Student: The target is a type 11 methyltransferase from Chroococcidiopsis: MTIEYPFWLDYKTWSTPRWKCSIARRGLSMPMKVAVKYGVVKPSSLLLDFGCGRGEDLEHLQKLDISCVGFDPYWKYDLALLQPTDCISCIYVINTIESAIERTEVLQYCWELTRRSLVVAVRTDGRGERLTSIGTYQKYYSQAEFSSFIAQSLGVVRVEFPKPGVAFIHKK

The starting minibinder is: MKEISDEIHEELVEFASKLEYELDKIKVIVRLKHKGMYLLIPLSDEDFEEFKKKFPDVDIEVEKV

Here is the predicted structure of the unmutated complex.
């Protein structure tokens, strides 16, 4: 039986250059720091960082002795890494996606692979959506939009909102 | 907001399991608290009316979509 992957895992299908949203960063992203602080991301569990960009969160997690791997359609394309995993992060991925249907499909895909907890983060530091001067798409979320997006995409869920634009979604 | 009991939580999960989701028909998100977490239940207007009939005394927050 052949495993069929969603078309949007092939970056050549993207209508905007989402890889340009990956910016070099010192230290863990805010959502990942919060996930570590709350124990959702921890040494005893493997993390799959979906949409890991250049891998900067992964570098810092490894220094904390956290077992982690990363997948990115542009920066680290290895489909073998897309396996059921205790904890999955999808940090600042959704807000770069132009299609509302695709945003839902990405969240659903990550959720299907999640065994225990899914960490999701989106941009809240603006309003609406825009096409930037370098051609990337940005969608900003209010907390209500973010909560609604999660529930509409996944159905009935148990969730924590530790910070604006950050959600921990739990399988049980 | 007041947390729901385990018994009410089980009833809510069963209620939700019978729903047929159609993304474009979701009009409200009901939010409840159970064991320190939020339970989010997306509902159409019709399902929300049924929800209110079955669970009139449950402490909820409602977000319109």
């Amino acid at each position: 039986m052949t495993i069929e992957y969603p078309f949007w895992l092939d970056y050549k299908t993207w209508s905007t250059p989402r890889w340009k949203c990956s910016i070099a960063r010192r230290g863990l992203s805010m959502p990942m720091k919060v996930a570590v602080k709350y124990g959702v991301v921890k040494p005893s569990s493997l993390l799959l960082d979906f949409g890991c960009g250049r891998g900067e969160d992964l570098e810092h997690l490894q220094k904390l002795d956290i077992s982690c791997v990363g997948f990115d359609p542009y920066w680290k394309y290895d489909l073998a890494l897309l396996q059921p995993t205790d904890c999955i992060s999808c940090i600042y991925v959704i807000n770069t996606i132009e299609s509302a249907i695709e945003r839902t499909e990405v969240l659903q895909y990550c959720w299907e692979l999640t065994r225990r907890s899914l960490v999701v983060a989106v941009r809240t530091d603006g309003r609406g959506e825009r096409l930037t001067s370098i051609g990337t798409y940005q969608k900003y979320y209010s907390q209500a939009e973010f909560s609604s997006f999660i529930a509409q995409s996944l159905g009935v869920v148990r969730v924590e909102f530790p910070k604006p634009g950050v959600a921990f979604i739990h399988k049980k | 907001m007041k947390e729901i009991s385990d018994e009410i939580h089980e009833e809510l999960v069963e209620f939700a399991s019978k729903l047929e989701y159609e993304l474009d028909k979701i009009k409200v998100i009901v939010r409840l608290k159970h064991k320190g977490m939020y339970l989010l239940i997306p509902l159409s207007d019709e399902d929300f009316e049924e929800f209110k009939k079955k669970f009139p005394d449950v402490d909820i927050e409602v977000e319109k979509v």

How does it sit?

Tutor: All structures and binding outcomes here are computed, not measured. Binder residues run to 65; those numbered above 100 are the target's. The binder's second strand pairs with a target strand through backbone hydrogen bonds, Tyr38 to Val159 and Leu40 to Val157. Its first and third strands meet the target helix carrying Ala144, Ser148 and Ala151.

Student: His9, in the first helix, has no steady contact, Ile29 touches Ser148 and Ala151, and Glu63 touches Ala144. Does His9Phe+Ile29Val+Glu63Ile change the binder's hold?

Tutor: Yes, it is predicted to hold better and becomes the baseline. Phe9 reaches Arg158, Val29 and Ile63 keep the old contacts, and Arg31 gains Ser147 and Phe161. Nonpolar isoleucine may suit Ala144 better than glutamate, though no edit is isolated.

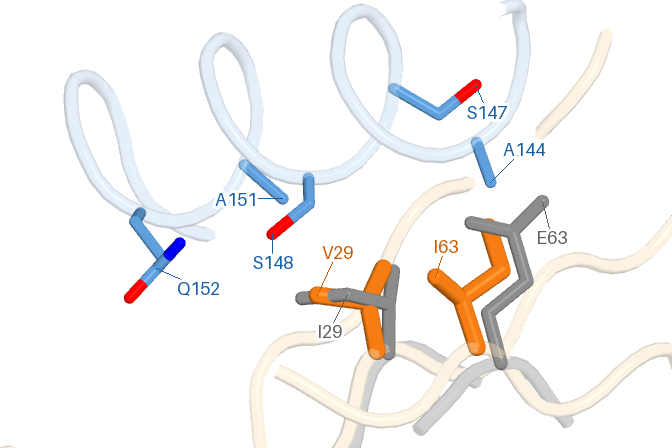
Ile29Val and Glu63Ile near Ala144, Ser148 and Ala151, with old side chains gray, new ones orange and target residues blue. Dashes in these pictures mark polar contacts in a single prediction; the discussion ignores those that don't recur across predictions.

Student: Met37, on the second strand, lies against Arg158, Glu160 and His170. Is binding lost with Met37Glu?

Tutor: No, predicted binding is preserved, and the baseline stays. Glu37 keeps only Glu160, a like charge, at no apparent net cost.

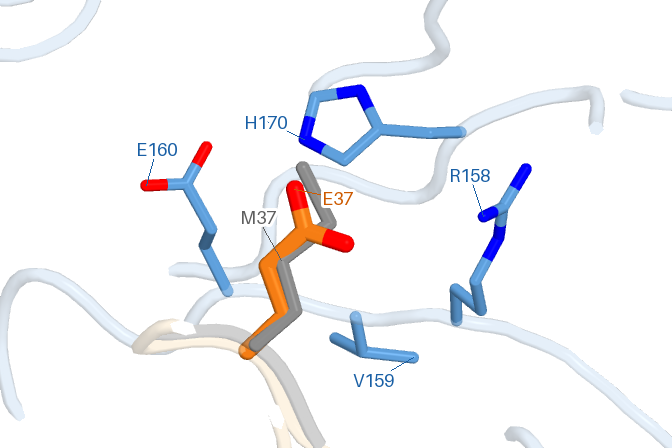
Met37Glu beside Arg158, Glu160 and His170.

Student: Phe9 touches Arg158, His34 grazes it, and terminal Val65 meets Gln152. Is binding lower or higher after Phe9Leu+His34Tyr+Val65Ala?

Tutor: Much lower, as modelled. Ala65 keeps Gln152, but neither Leu9 nor Tyr34 steadily touches the target, and Arg31 leaves Phe161. Reduced packing around Arg158 may contribute.

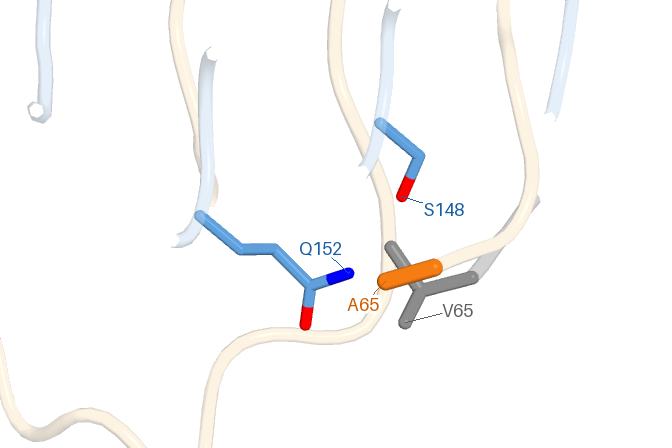
Val65Ala beside Ser148 and Gln152.

Student: Ala16 touches Val156, Val65 touches Gln152, and Leu40 nestles among Ser147, Ile150, Ala151, Val157 and Val159. Can I order Ala16Glu+Leu40Tyr+Val65Asn without risking binding?

Tutor: No, predicted binding drops sharply, and the binder cannot be placed reliably. Tyrosine may crowd Leu40's pocket, or glutamate may suit nonpolar Val156 poorly.

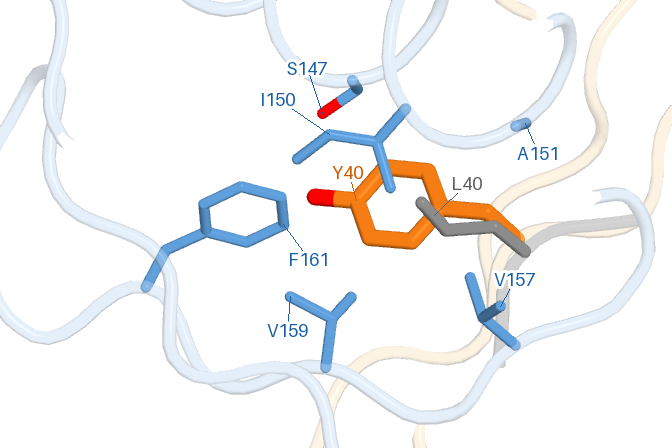
Leu40Tyr laid onto the baseline's pose, among Ile150, Ala151, Val157 and Val159.

Student: Loop residue Tyr21 touches Val156, Tyr38 touches Phe161, and Val65 touches Gln152. What is your best estimate for Tyr21Trp+Tyr38Leu+Val65Phe?

Tutor: It greatly weakens predicted binding. Trp21 shifts to Gly155, Leu38 keeps the strand pairing, and Phe65 adds Ser148. Leu40 loses Ser147 and Ile150, so the larger rings may unseat the binder.

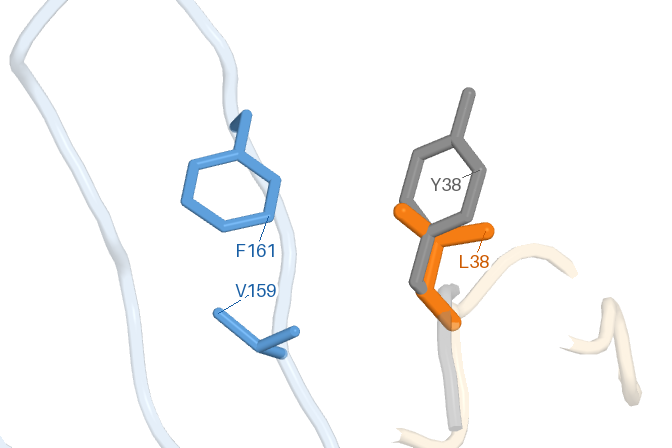
Tyr38Leu beside Val159 and Phe161.

Student: Glu50, in the second helix, has no steady contact. Does the binder hold differently with Glu50Lys?

Tutor: Not really; the prediction is about the same. Lys50 also stays clear of the target, which probably explains it.

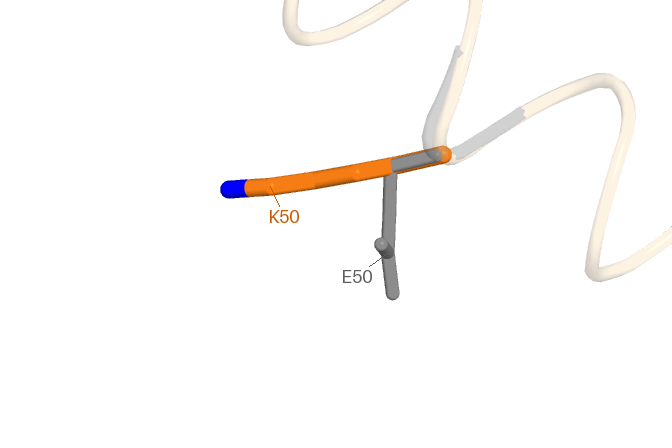
Glu50Lys, with no target residue close enough to draw.

Student: Arg31 hydrogen-bonds to Ser147 and touches Phe161, Leu40 fills its pocket, and Val65 meets Gln152. Is binding lost with Arg31His+Leu40Ile+Val65Thr?

Tutor: No, it is predicted to be preserved, leaving the baseline unchanged. His31 keeps the hydrogen bond, Ile40 the nonpolar partners, and Thr65 Gln152, so these seem adequate substitutes.

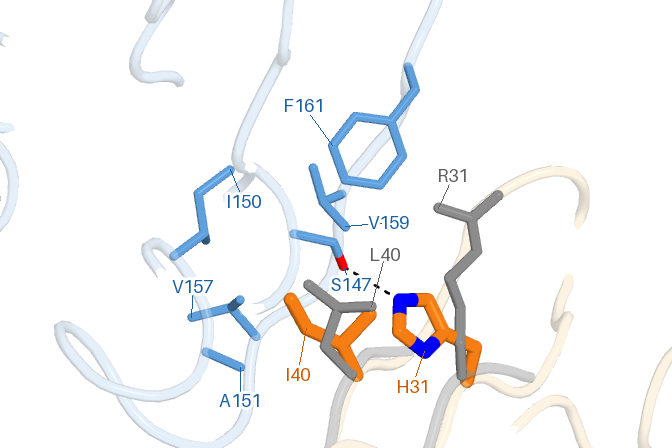
Leu40Ile and Arg31His near Ser147, Ile150, Val159 and Phe161.

Student: Is binding lower or higher after Arg31Ile alone, replacing that first-strand partner of Ser147 and Phe161?

Tutor: Higher, by prediction, and this becomes the baseline. Ile31 only grazes Ser147, but Tyr21 leaves Val156 to hydrogen-bond with Gln152's backbone, and Leu23 reaches Gln152. The benefit may be indirect, through the loop's seating.

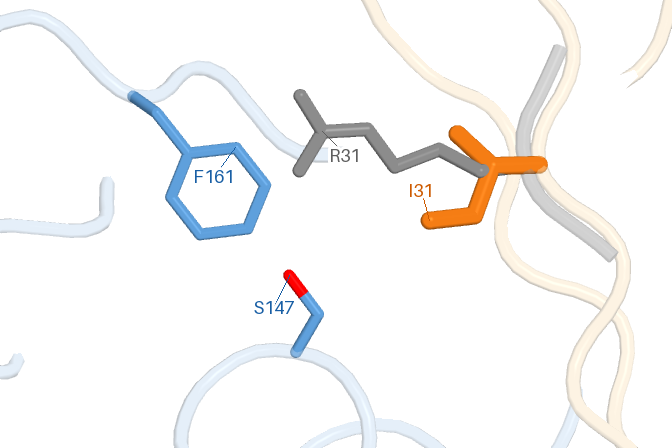
Arg31Ile near Ser147 and Phe161.

Student: Val29 touches Ala151, Ile63 touches Ala144, and Leu32 has no steady contact. Can I safely order Val29Ile+Leu32Val+Ile63Glu?

Tutor: No, expect much weaker binding. Ile29 adds Ser148, Val32 stays clear, and Glu63 hydrogen-bonds to Ser147 and Ser148, while Tyr21 loses its bond and Met37 loses Arg158. Partly burying a charge may cost more than the new bonds repay.

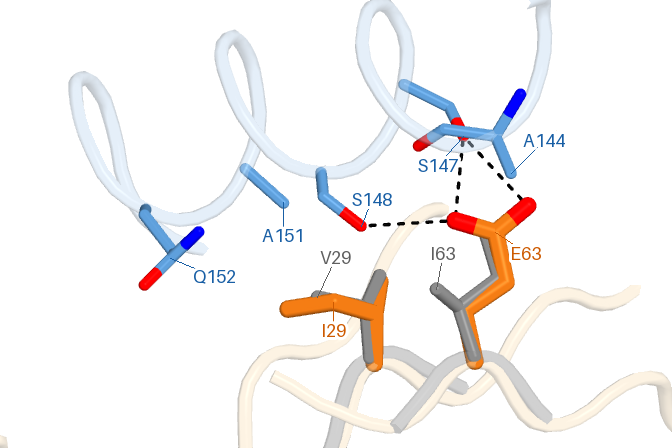
Ile63Glu and Val29Ile near Ala144, Ser147, Ser148 and Ala151.

Student: Lys27 has no steady contact, Val29 touches Ala151, and Tyr38 touches Phe161. Does Lys27Ser+Val29Ile+Tyr38Leu strengthen, weaken or preserve binding?

Tutor: Preserves it, by this estimate, so the baseline stands. Ser27 stays clear, Ile29 adds Ser148, and Leu38 keeps Phe161 and the backbone bond. Tolerance of Ile29 here casts suspicion on Glu63 in the previous variant.

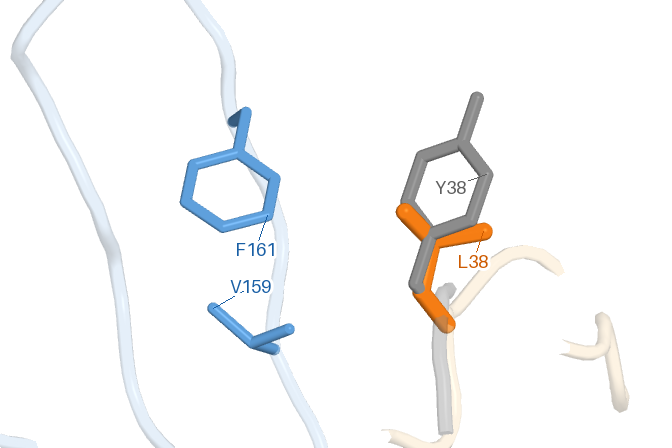
Tyr38Leu near Val159 and Phe161.

Student: Met37 touches Arg158, Glu160 and His170, Ile63 touches Ala144, and Val65 touches Gln152. Does swapping in Met37Asp+Ile63Val+Val65Asn change the hold?

Tutor: Yes, the predicted hold is far weaker, although Asp37 forms a salt bridge with Arg158, Val63 keeps Ala144, and Asn65 hydrogen-bonds to Gln152. Repulsion from Glu160 and reduced nonpolar surface may outweigh those bonds.

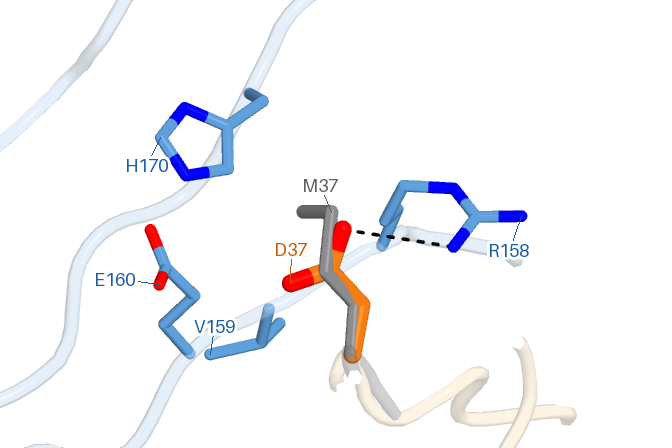
Met37Asp beside Arg158, Glu160 and His170.

Student: Leu40 sits between the target's helix and strand, Ile63 on Ala144, and Val65 on Gln152. Is binding lost with Leu40Gln+Ile63Tyr+Val65His?

Tutor: Yes, computed binding declines steeply, with no dependable arrangement of the complex. Polar glutamine in a nonpolar pocket is a plausible cause, though the other edits may contribute.

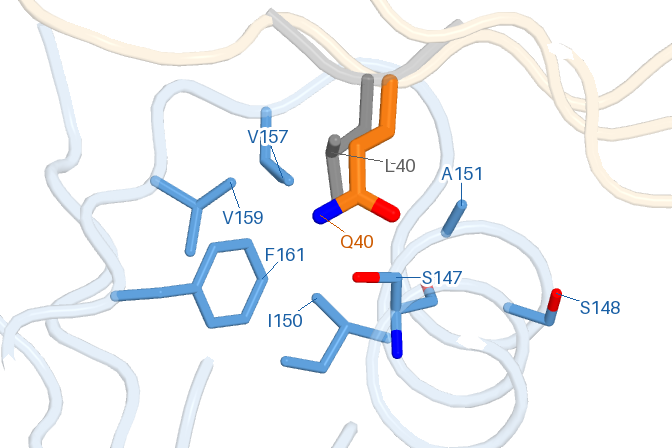
Leu40Gln laid onto the baseline's pose, among Ile150, Ala151, Val157 and Val159.

Student: Ile4 has no steady contact, loop residue Leu23 touches Gln152, and Met37 touches Arg158, Glu160 and His170. Is binding lower or higher after Ile4Val+Leu23Pro+Met37Glu?

Tutor: Higher, as modelled, making this the baseline. Val4 stays clear, Pro23 grazes Gln152, and Glu37 forms a salt bridge with Arg158 despite nearby Glu160. Tyr21 gains a bond to Ser153's backbone, Ile26 reaches Gln152, and Leu40 reaches Phe161. Since Met37Glu alone is neutral on an earlier baseline, proline may help by shaping the loop.

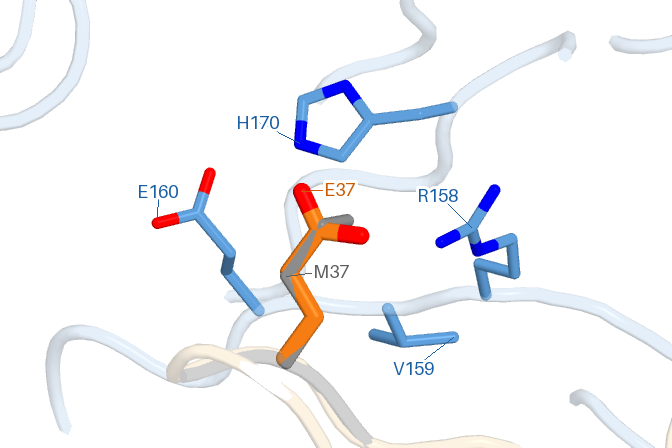
Met37Glu near Arg158, Glu160 and His170.

Student: Glu20 and Leu32 lack steady contacts, while Tyr38 meets Val159 and Phe161. Can I order Glu20Lys+Leu32Val+Tyr38Leu without worry?

Tutor: Yes, binding is expected to hold steady, though the baseline stays. Lys20 and Val32 remain clear, and Leu38 keeps both partners, probably because backbone pairing needs no aromatic ring.

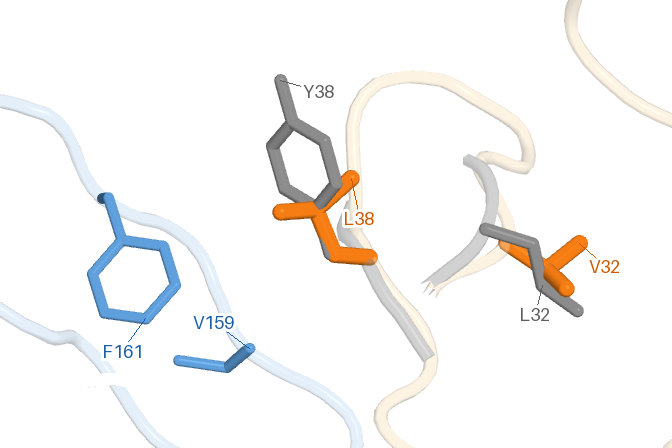
Tyr38Leu and Leu32Val, with Val159 and Phe161.

Student: Val65 rests against Gln152. What is your estimate for Val65Thr alone?

Tutor: It preserves predicted binding and is not carried forward. Threonine keeps the contact, probably because its branched shape resembles valine's.

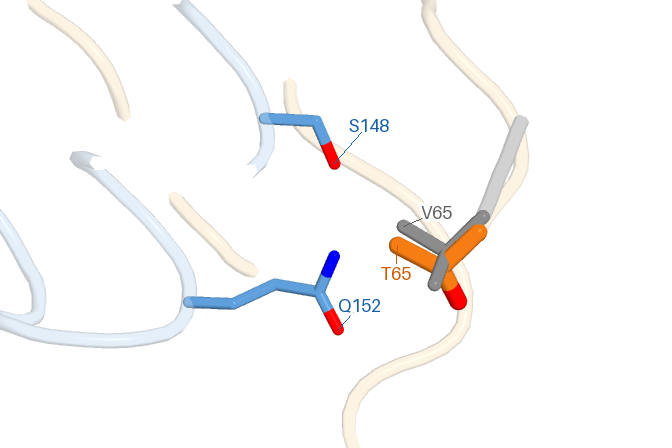
Val65Thr beside Ser148 and Gln152.

Student: Pro42, on the second strand, lies against Ala151, Gly155 and Val156. Does the binder hold differently with Pro42Phe?

Tutor: Yes, it is predicted to lose much of its hold, and its placement becomes uncertain. Phenylalanine is probably too large here, and it also removes proline's backbone constraint.

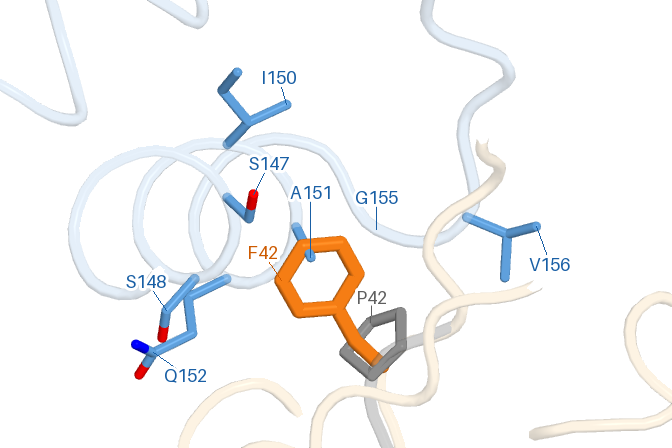
Pro42Phe laid onto the baseline's pose, near Ala151, Gly155 and Val156.

Student: Which design comes out best overall?

Tutor: The one carrying Ile4Val+His9Phe+Leu23Pro+Ile29Val+Arg31Ile+Met37Glu+Glu63Ile. It is predicted to bind far better than the start, with a confidently modelled interface: MKEVSDEIFEELVEFASKLEYEPDKIKVVVILKHKGEYLLIPLSDEDFEEFKKKFPDVDIEVIKV

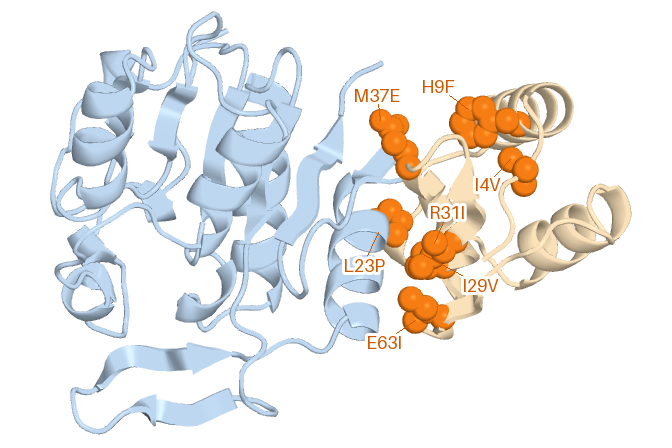
The final complex, with the target pale blue, the binder pale orange and side chains that differ from the start as orange spheres.

Student: So what does this target want from a binder?

Tutor: The predictions favor backbone pairing through binder positions 38 and 40, with tyrosine or leucine at 38, leucine or isoleucine in the pocket at 40, and compact proline at 42. Along the target helix, they favor valine or isoleucine at 29, isoleucine at 31 and 63, and valine or threonine at 65. Phe9 and Glu37 beside Arg158, and a loop with Pro23 and hydrogen-bonding Tyr21, complete the favored design, although only Arg31Ile shows a gain by itself.

They disfavor phenylalanine at 42 and, on evidence from combined edits, tyrosine or glutamine at 40 and glutamate at 63. Trading nonpolar packing for extra hydrogen bonds or salt bridges does not reliably improve predicted binding.